# Shaping a minibinder against a Mycobacteriales histone deacetylase

The target was a protein from Mycobacteriales annotated as a histone deacetylase, or possibly one domain of it. Its binding site consisted mostly of loops, along with a short stretch of helix.

Target sequence: MRTNGDYTWYVAYASNMSIARFACYLEGGCPPGATLTYVGARDASPPRASLPITLPGSLFFAGESRAWGGGRAFYDPEIPGPTPARAYLITNEQFADLRAQEPPVYDRLLEIGMHQGFPMLTFTGQHGRKSVAWRRPSQPYLHTIAAGLAETHGWTATAISNYFERLGVNPVKQR

Starting minibinder, 79 residues long: SEREKRFKEIYILFLVVLKEMLIENPDLIDKLAERQEVFQEFLEFQKEARGGSDDFPEDDAEAKALMKEFLKEYLKRLQ

A model of the two together, with the target as the first chain:
């Protein structure tokens, strides 16, 4: 962990792709459209870097989000994706403080890989897509994910809509 | 401020201890009140245990011991 190794690439696959939302885990505050206020990290400095990344597994929605209402996003590495995501380079202390602030249900740490000598890590739940009941995510949550997709990957509204359709959020029979 | 910094440190430490104890009792995750509310109950417990003082322990080991004592009973009530 401590090679030049004071840093971790935290990989966000849902609302944390939005920098406005993610910054609340560092600086504290209430994300736009959410109902919970975060304490923030001991070191509130912005990420040293960020980059787009694409994960091979699938996103799904289950459980209940107290911050957003509706289902929470989880990542299942065993169901084919892809899942567009964003990696943030943060200190190991910031990563630990982020992890502490994440809801307890995100208790499965996944190693995605290495980049520039630093580990790439994310969190998901213990249960995969096949093991839990699907739950519709709230509109503010989807809006925040959409903002993250646009700012990270440059996706158009159409591409974002197609992505949500593939996830079962807005089934469409017409165009 | 120094007090605001210590409050944040104590709250983060509390979240870590809570999460560690929930690993042993994962069924309680859905029964837990909002973590900020649980922390407020802990602050009342800590104040009483420290003779009515609103000051936070300077020693993290002391803080963790109080957190574990509080959470052991709190989580038992959820079962």
């Amino acid at each position: 962990m401590r090679t030049n190794g004071d840093y971790t690439w935290y990989v966000a696959y849902a609302s944390n792709m939005s920098i406005a939302r993610f910054a609340c885990y560092l600086e504290g505050g209430c994300p736009p459209g959410a109902t919970l206020t975060y304490v923030g990290a001991r070191d509130a400095s912005p990420p040293r870097a960020s980059l787009p990344i694409t994960l091979p597994g699938s996103l799904f929605f289950a459980g209940e989000s107290r911050a957003w209402g509706g289902g929470r996003a989880f990542y299942d590495p065993e169901i084919p994706g892809p899942t567009p995501a964003r990696a943030y380079l943060i200190t190991n202390e910031q990563f630990a403080d982020l992890r502490a602030q994440e809801p307890p249900v995100y208790d499965r740490l996944l190693e995605i890989g290495m980049h520039q000598g630093f580990p790439m890590l994310t969190f998901t739940g213990q249960h995969g897509r096949k093991s839990v009941a699907w739950r519709r995510p709230s509109q503010p949550y989807l809006h925040t994910i959409a903002a993250g997709l646009a700012e990270t990957h440059g996706w158009t509204a159409t591409a974002i809509s197609n992505y949500f359709e593939r996830l079962g959020v807005n089934p469409v029979k017409q165009r | 401020s120094e007090r605001e910094k210590r409050f944040k440190e104590i709250y983060i430490l509390f979240l870590v201890v809570l999460k560690e104890m929930l690993i042993e009792n994962p069924d309680l995750i859905d029964k837990l009140a909002e973590r900020q509310e649980v922390f407020q109950e802990f602050l009342e417990f800590q104040k009483e245990a420290r003779g009515g003082s609103d000051d936070f322990p300077e020693d993290d080991a002391e803080a963790k011991a109080l957190m574990k004592e509080f959470l052991k009973e709190y989580l038992k009530r959820l079962q």

The binder's first helix ran from the target's Val39–Arg42 loop, past its Asp97–Gln101 helical stretch, to Pro104. A binder loop at positions 32–34 faced the target's Arg66. All structures here were modeled, so every effect on binding is a prediction, not a measurement. Each variant was compared with the working design, the best one up to that point.

## The Pro104 patch and the binder's periphery

Changing arginine 35 to methionine was computed to be favorable. At the start of the binder's third helix, Arg35 had hydrogen-bonded to the target backbone at Ala100, Gln101 and Glu102 and leaned on Pro104. Methionine gave up those bonds and rested against Gln101 and Pro104. The binder's Lys19 gained a bond to Ala100 and contact with Pro104, and its Ile29 reached Val105, though its Leu32 lost a backbone bond to Arg66. A flexible, nonpolar side chain may suit the proline ring while leaving the nearby backbone to Lys19. Met35 was kept.

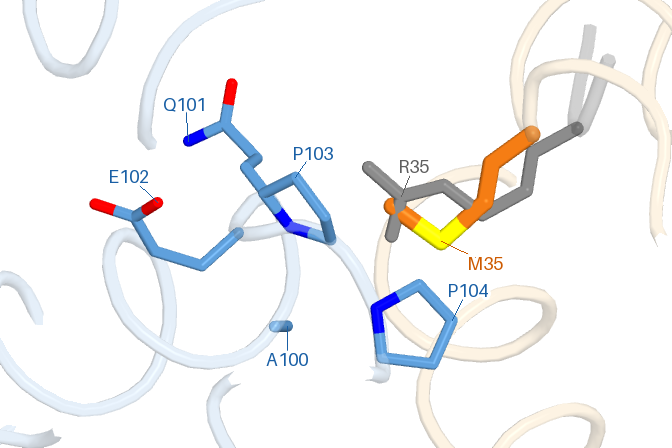
Arginine 35 to methionine beside target residues Ala100 to Pro104, with the old side chain gray, the new one orange and the target blue. Each close-up shows one of several predicted models, with close polar atoms joined by dashes; the discussion ignores those that don't recur across predictions.

The next variant, isoleucine 23 to alanine with glutamate 58 to lysine, was also computed to be favorable. Neither position, in the first helix and a loop respectively, held a steady target contact before or after. The binder's Glu34 lost touch with the target's Leu36, and its Glu37 lost a salt bridge to Arg66, so the contacts did not explain the gain. Both substitutions joined the working design.

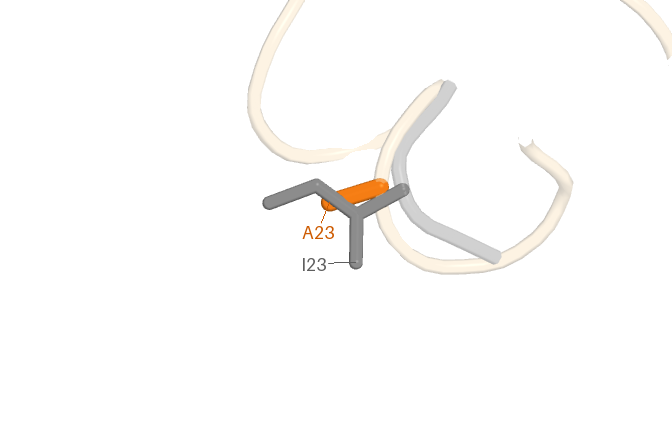
Isoleucine 23 to alanine, with no target residue near enough to draw.

## Along the first helix

Tyrosine 11 to glutamine, paired with alanine 33 to glycine, was computed to be unfavorable. Gln11 met the target's Val39 as tyrosine had, and loop position 33 had no lasting contact in either form. However, the binder's Lys8 slipped from Gly40 and its Ile12 from Gln101. Glycine may have loosened the loop, but the two substitutions could not be separated, and neither was kept.

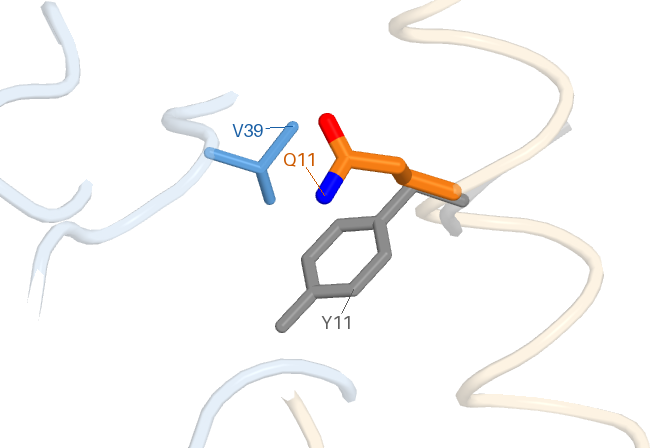
Tyrosine 11 to glutamine next to the target's Val39.

On its own, leucine 15 to tyrosine was computed to be unfavorable. Leucine had sat against the target's Ala100 and Gln101, whereas tyrosine lay against Arg99 and Ala100. The binder's Tyr11 now touched Ala100 and bonded to its backbone, and its Lys8 reached Arg42. Meanwhile its Lys19 lost hydrogen bonds to Arg99 and Ala100, and its Ile12 left Gln101. With these neighbors, the new ring seemed to rearrange the helix's contacts at Lys19's expense.

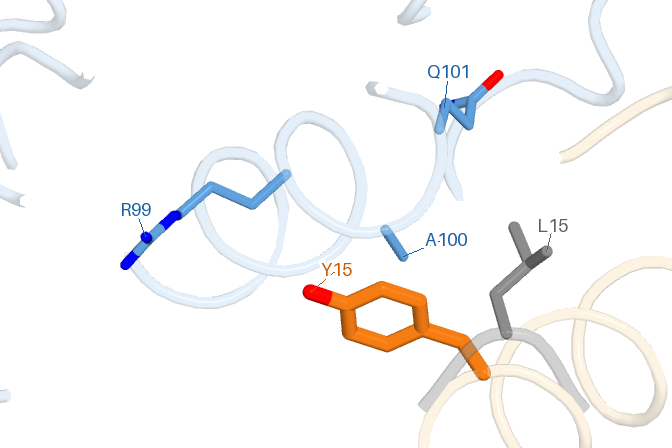
Leucine 15 to tyrosine beside the target's Arg99, Ala100 and Gln101.

Combining phenylalanine 7 to methionine, isoleucine 12 to histidine and lysine 19 to tyrosine was computed to be strongly unfavorable. Met7 lost phenylalanine's faint contact with the target's Val39. His12 stayed against Asp97 and Gln101, adding Arg42 and a bond to the Gly40 backbone. Tyr19 kept backbone bonds to Ala100 and Glu102 but not Arg99, and the binder's Leu22 came off Pro104. Lysine's positive charge may matter here, since backbone carbonyls point outward at the end of a helix, but no substitution could be blamed alone.

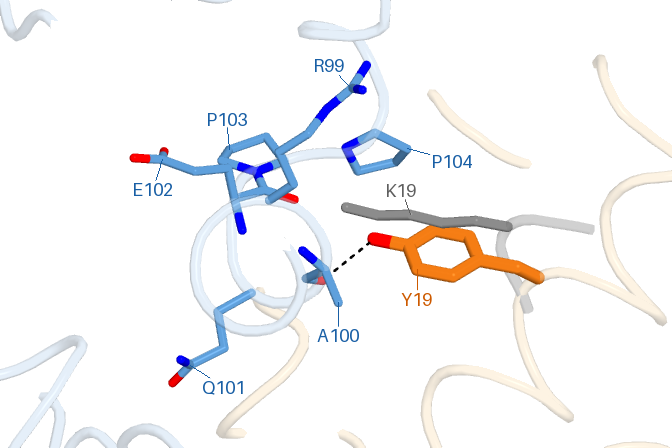
Lysine 19 to tyrosine alongside target residues Arg99 to Pro104.

Leucine 22 to tyrosine with aspartate 30 to glutamate was computed to be unfavorable. Tyrosine covered the target's Pro104 as leucine had, and position 30, in the second helix, stayed off the interface. The binder's Gln36 lost its hydrogen bond to the target's Thr37 backbone. Aromatic rings often stack well on proline, but this one brought no new contact.

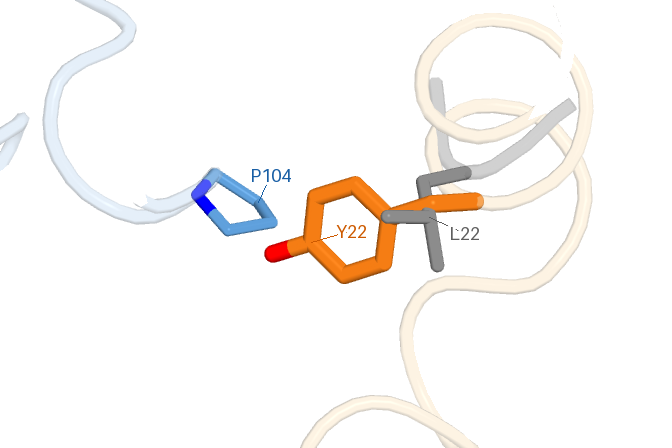
Leucine 22 to tyrosine at the target's Pro104.

## The second helix and the loop facing Arg66

Aspartate 27 to glutamate was computed to be about neutral. It lengthened a second-helix side chain without altering its charge, and neither form engaged the target steadily. The working design kept Asp27.

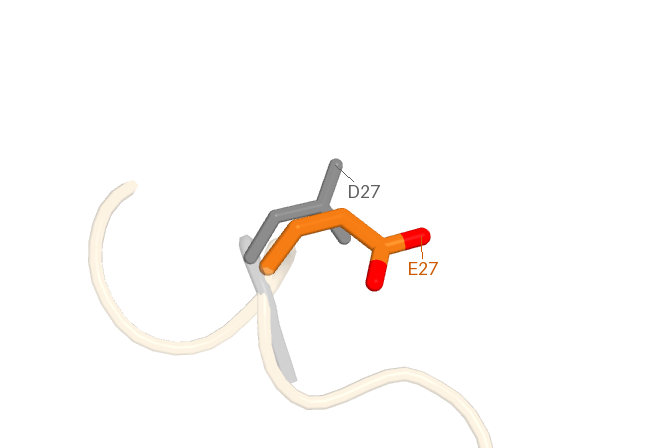
Aspartate 27 to glutamate, too far from the target for any of its residues to appear.

Little computed change came from combining leucine 32 to phenylalanine, glutamate 34 to asparagine and methionine 35 to glutamine. Leu32 had grazed the target's Arg66 and Pro104, while Phe32 grazed only Pro104. Asn34 gave up glutamate's contact with Arg66, Gln35 stayed on Pro104, and the binder's Lys19 lost its bond to Arg99. This region apparently tolerated uncharged replacements, unless their effects canceled. None was adopted.

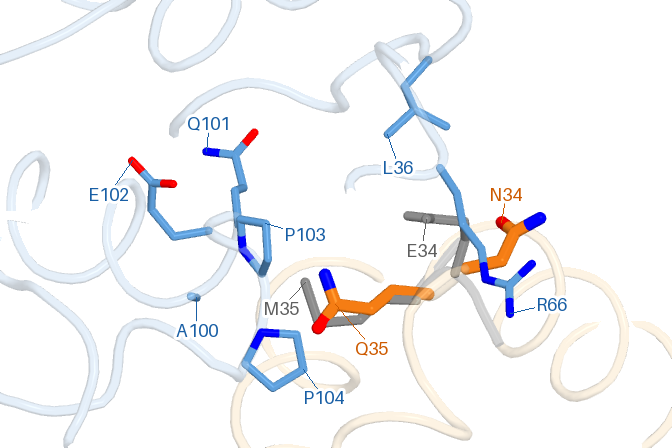
Methionine 35 to glutamine and glutamate 34 to asparagine, with the target's Leu36, Arg66 and Ala100 to Pro104.

## Between the Val39 loop and Arg66

A variant carrying lysine 8 to valine, leucine 22 to tyrosine and lysine 31 to glutamine was computed to be strongly unfavorable. It had no reliable bound arrangement, so new contacts could not be read. Lys8 had stretched along the target's Val39, Gly40 and Ala41 and bonded to the Ala41 backbone, which short, nonpolar valine could not reproduce. That made it a plausible suspect, since Tyr22 had earlier allowed a modeled complex and Lys31 had no steady contact.

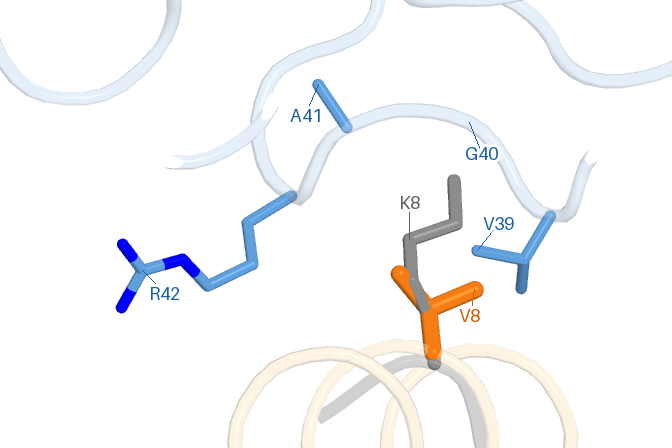
Lysine 8 to valine by target residues Val39 to Arg42.

Together, phenylalanine 7 to alanine, tyrosine 11 to phenylalanine and alanine 23 to lysine were computed to be highly unfavorable. Ala7 lost a marginal contact with the target's Val39, Phe11 still leaned on that valine, and position 23 remained clear of the target. These small contact changes did not account for so large a drop.

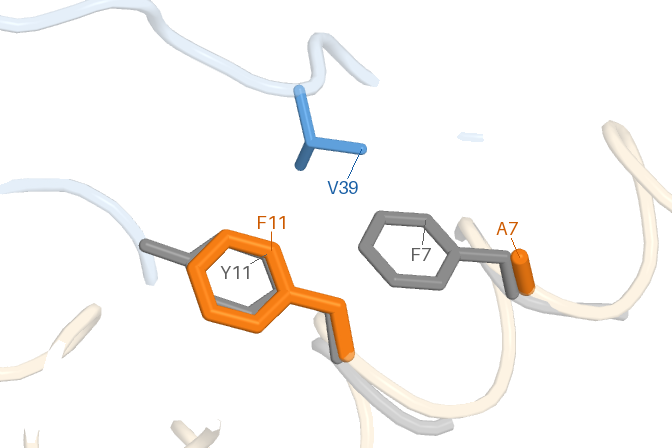
Tyrosine 11 to phenylalanine and phenylalanine 7 to alanine near the target's Val39.

The single substitution of glutamate 34 to lysine was computed to be strongly unfavorable. Glutamate had lain against the target's Arg66, but lysine touched Leu36 instead, and the binder's Met35 lost Pro104. Repulsion between the lysine and Arg66 probably disturbed both the loop and the helix beginning just after it.

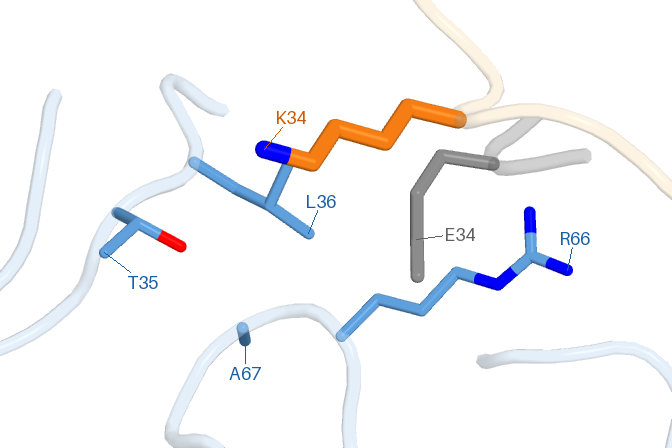
Glutamate 34 to lysine among the target's Thr35, Leu36, Arg66 and Ala67.

Leucine 15 to glutamate with lysine 19 to methionine was likewise computed to be very unfavorable. The binder could no longer be placed with confidence. Glutamate put a charge where leucine had covered the target's Ala100 and Gln101, and methionine could not supply lysine's hydrogen bonds to the Arg99, Ala100 and Glu102 backbone. Either change might have been enough.

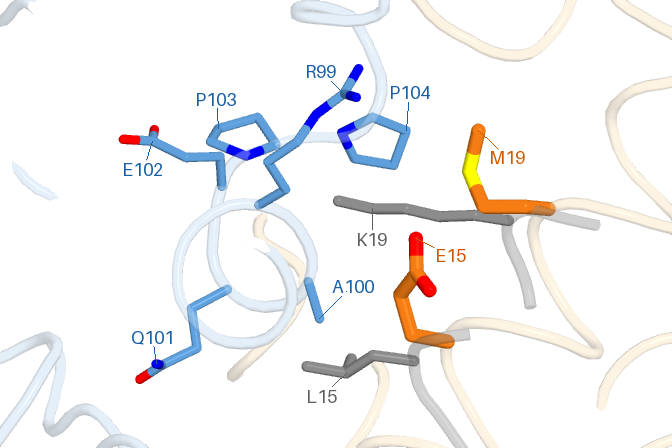
Lysine 19 to methionine and leucine 15 to glutamate, facing target residues Arg99 to Pro104.

The combination of tyrosine 11 to alanine, leucine 15 to alanine and glutamate 34 to tyrosine was computed to be unfavorable. Ala11 still touched the target's Val39, while Ala15 kept Ala100 but fell short of Gln101. Tyr34 spanned Leu36 and Arg66, and the binder's Glu37 regained its salt bridge to Arg66. Those gains may have been outweighed by the surface lost along the first helix.

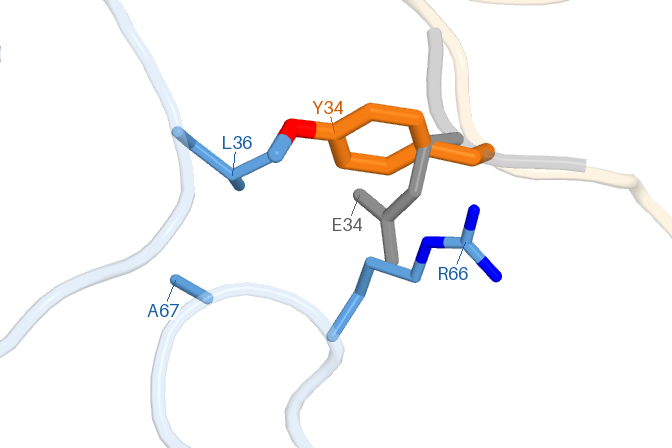
Glutamate 34 to tyrosine with the target's Leu36, Arg66 and Ala67.

Though chemically conservative, lysine 8 to arginine with leucine 15 to isoleucine was computed to be strongly unfavorable. No dependable complex emerged. Arginine's broad tip may not fit where lysine met the target's Ala41 backbone, and isoleucine, branched close to the main chain, may sit poorly against Ala100 and Gln101. The pairing left the cause open.

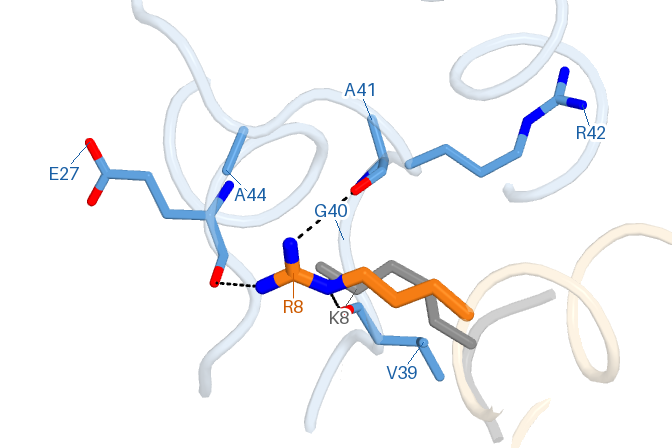
Lysine 8 to arginine near the target's Glu27, Val39 to Arg42, and Ala44.

Glutamate 34 to arginine was computed to be unfavorable. Like lysine, it traded the target's Arg66 for Leu36, though at a smaller cost. Uncharged Asn34 had also left Arg66, yet in a neutral variant, which suggested that adding positive charge mattered more than losing the contact.

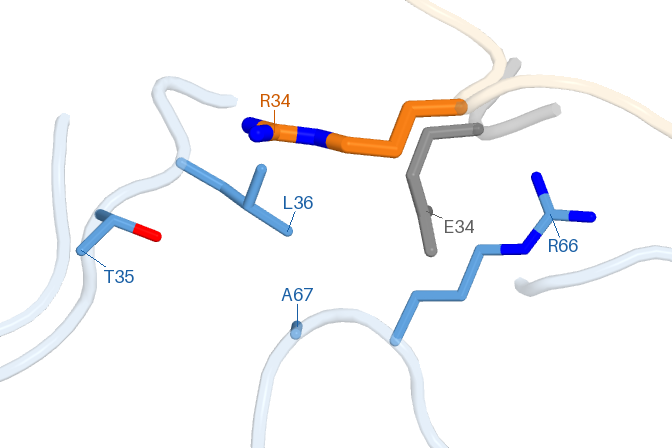
Glutamate 34 to arginine amid the target's Thr35, Leu36, Arg66 and Ala67.

## The first helix against Val39 and Ala100

By itself, lysine 8 to asparagine was computed to be strongly unfavorable. The modeled binder had no trustworthy position on the target. Asparagine can donate hydrogen bonds, but it lacks the charge and reach that lysine had brought to the target's Val39–Ala41 stretch. Taken with the valine and arginine variants, this suggested a need for lysine's particular mix of length, slimness and charge.

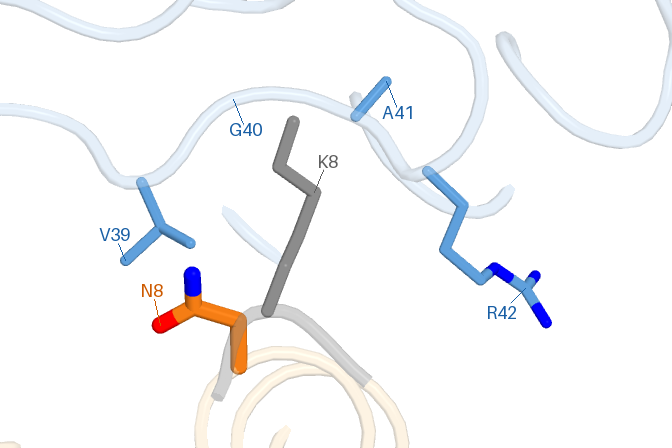
Lysine 8 to asparagine beside target residues Val39 to Arg42.

Tyrosine 11 to glutamine, leucine 15 to tyrosine and asparagine 25 to glutamine were together computed to be favorable. Gln11 held on to the target's Val39, and Tyr15 now covered Ala100 and Gln101, as leucine had. Loop position 25 made no steady contact either way. The binder's Ile12 exchanged Gln101 for Arg42, its Glu34 regained Leu36, and its Lys19 kept its backbone bonds.

Both Gln11 and Tyr15 had appeared in unfavorable variants. They sit one helical turn apart, so removing the ring at 11 may have let the ring at 15 settle, although a contribution from Gln25 could not be excluded. All three were kept.

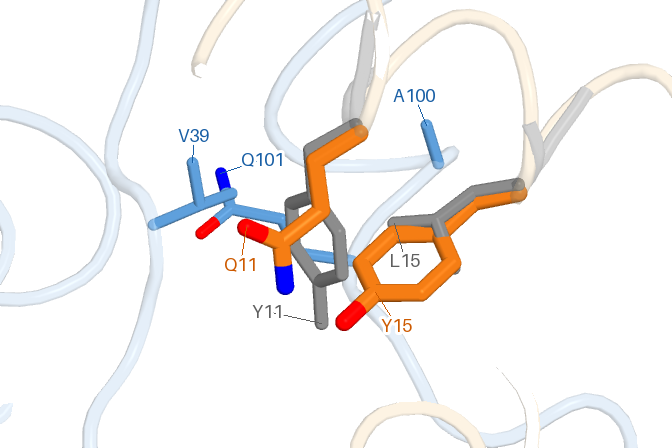
Leucine 15 to tyrosine and tyrosine 11 to glutamine, with the target's Val39, Ala100 and Gln101.

## What this target wants from a binder

That variant was the best overall, carrying Gln11, Tyr15, Ala23, Gln25, Met35 and Lys58. It was computed to be far more favorable than the starting design, with a confidently modeled interface.

Final sequence: SEREKRFKEIQILFYVVLKEMLAEQPDLIDKLAEMQEVFQEFLEFQKEARGGSDDFPKDDAEAKALMKEFLKEYLKRLQ

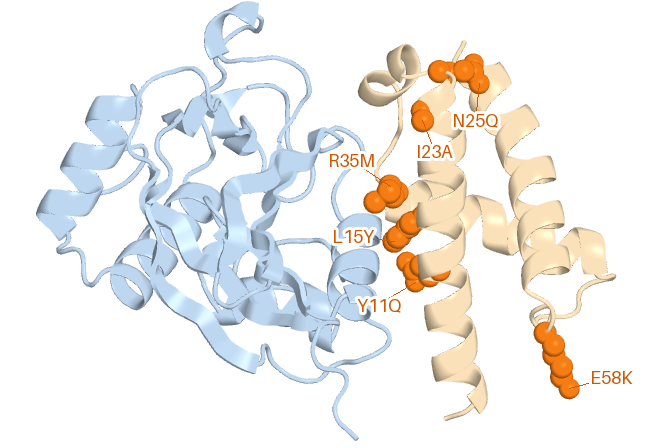
The whole final complex, with the target pale blue, the binder pale orange and side chains that differ from the start as orange spheres.

The predictions favored a first helix held by two lysines that bonded to the target's backbone: Lys8 at Ala41, and Lys19 at Arg99, Ala100 and Glu102. Every variant replacing either fared much worse, though only Lys8 was changed alone. Between them, the binder's Ile12 met Arg42 and Asp97, and position 15 covered Ala100 and Gln101, either as leucine or as tyrosine accompanied by Gln11 on Val39.

Around the target's Pro104, the models favored nonpolar side chains at binder positions 22, 29 and 35, with methionine preferred to arginine at 35 and glutamine apparently tolerated there. Opposite the target's Arg66, they favored keeping Glu34, though an uncharged residue seemed acceptable. The predictions argued against a positive charge at 34, replacing either of the two lysines, and placing tyrosines at both 11 and 15.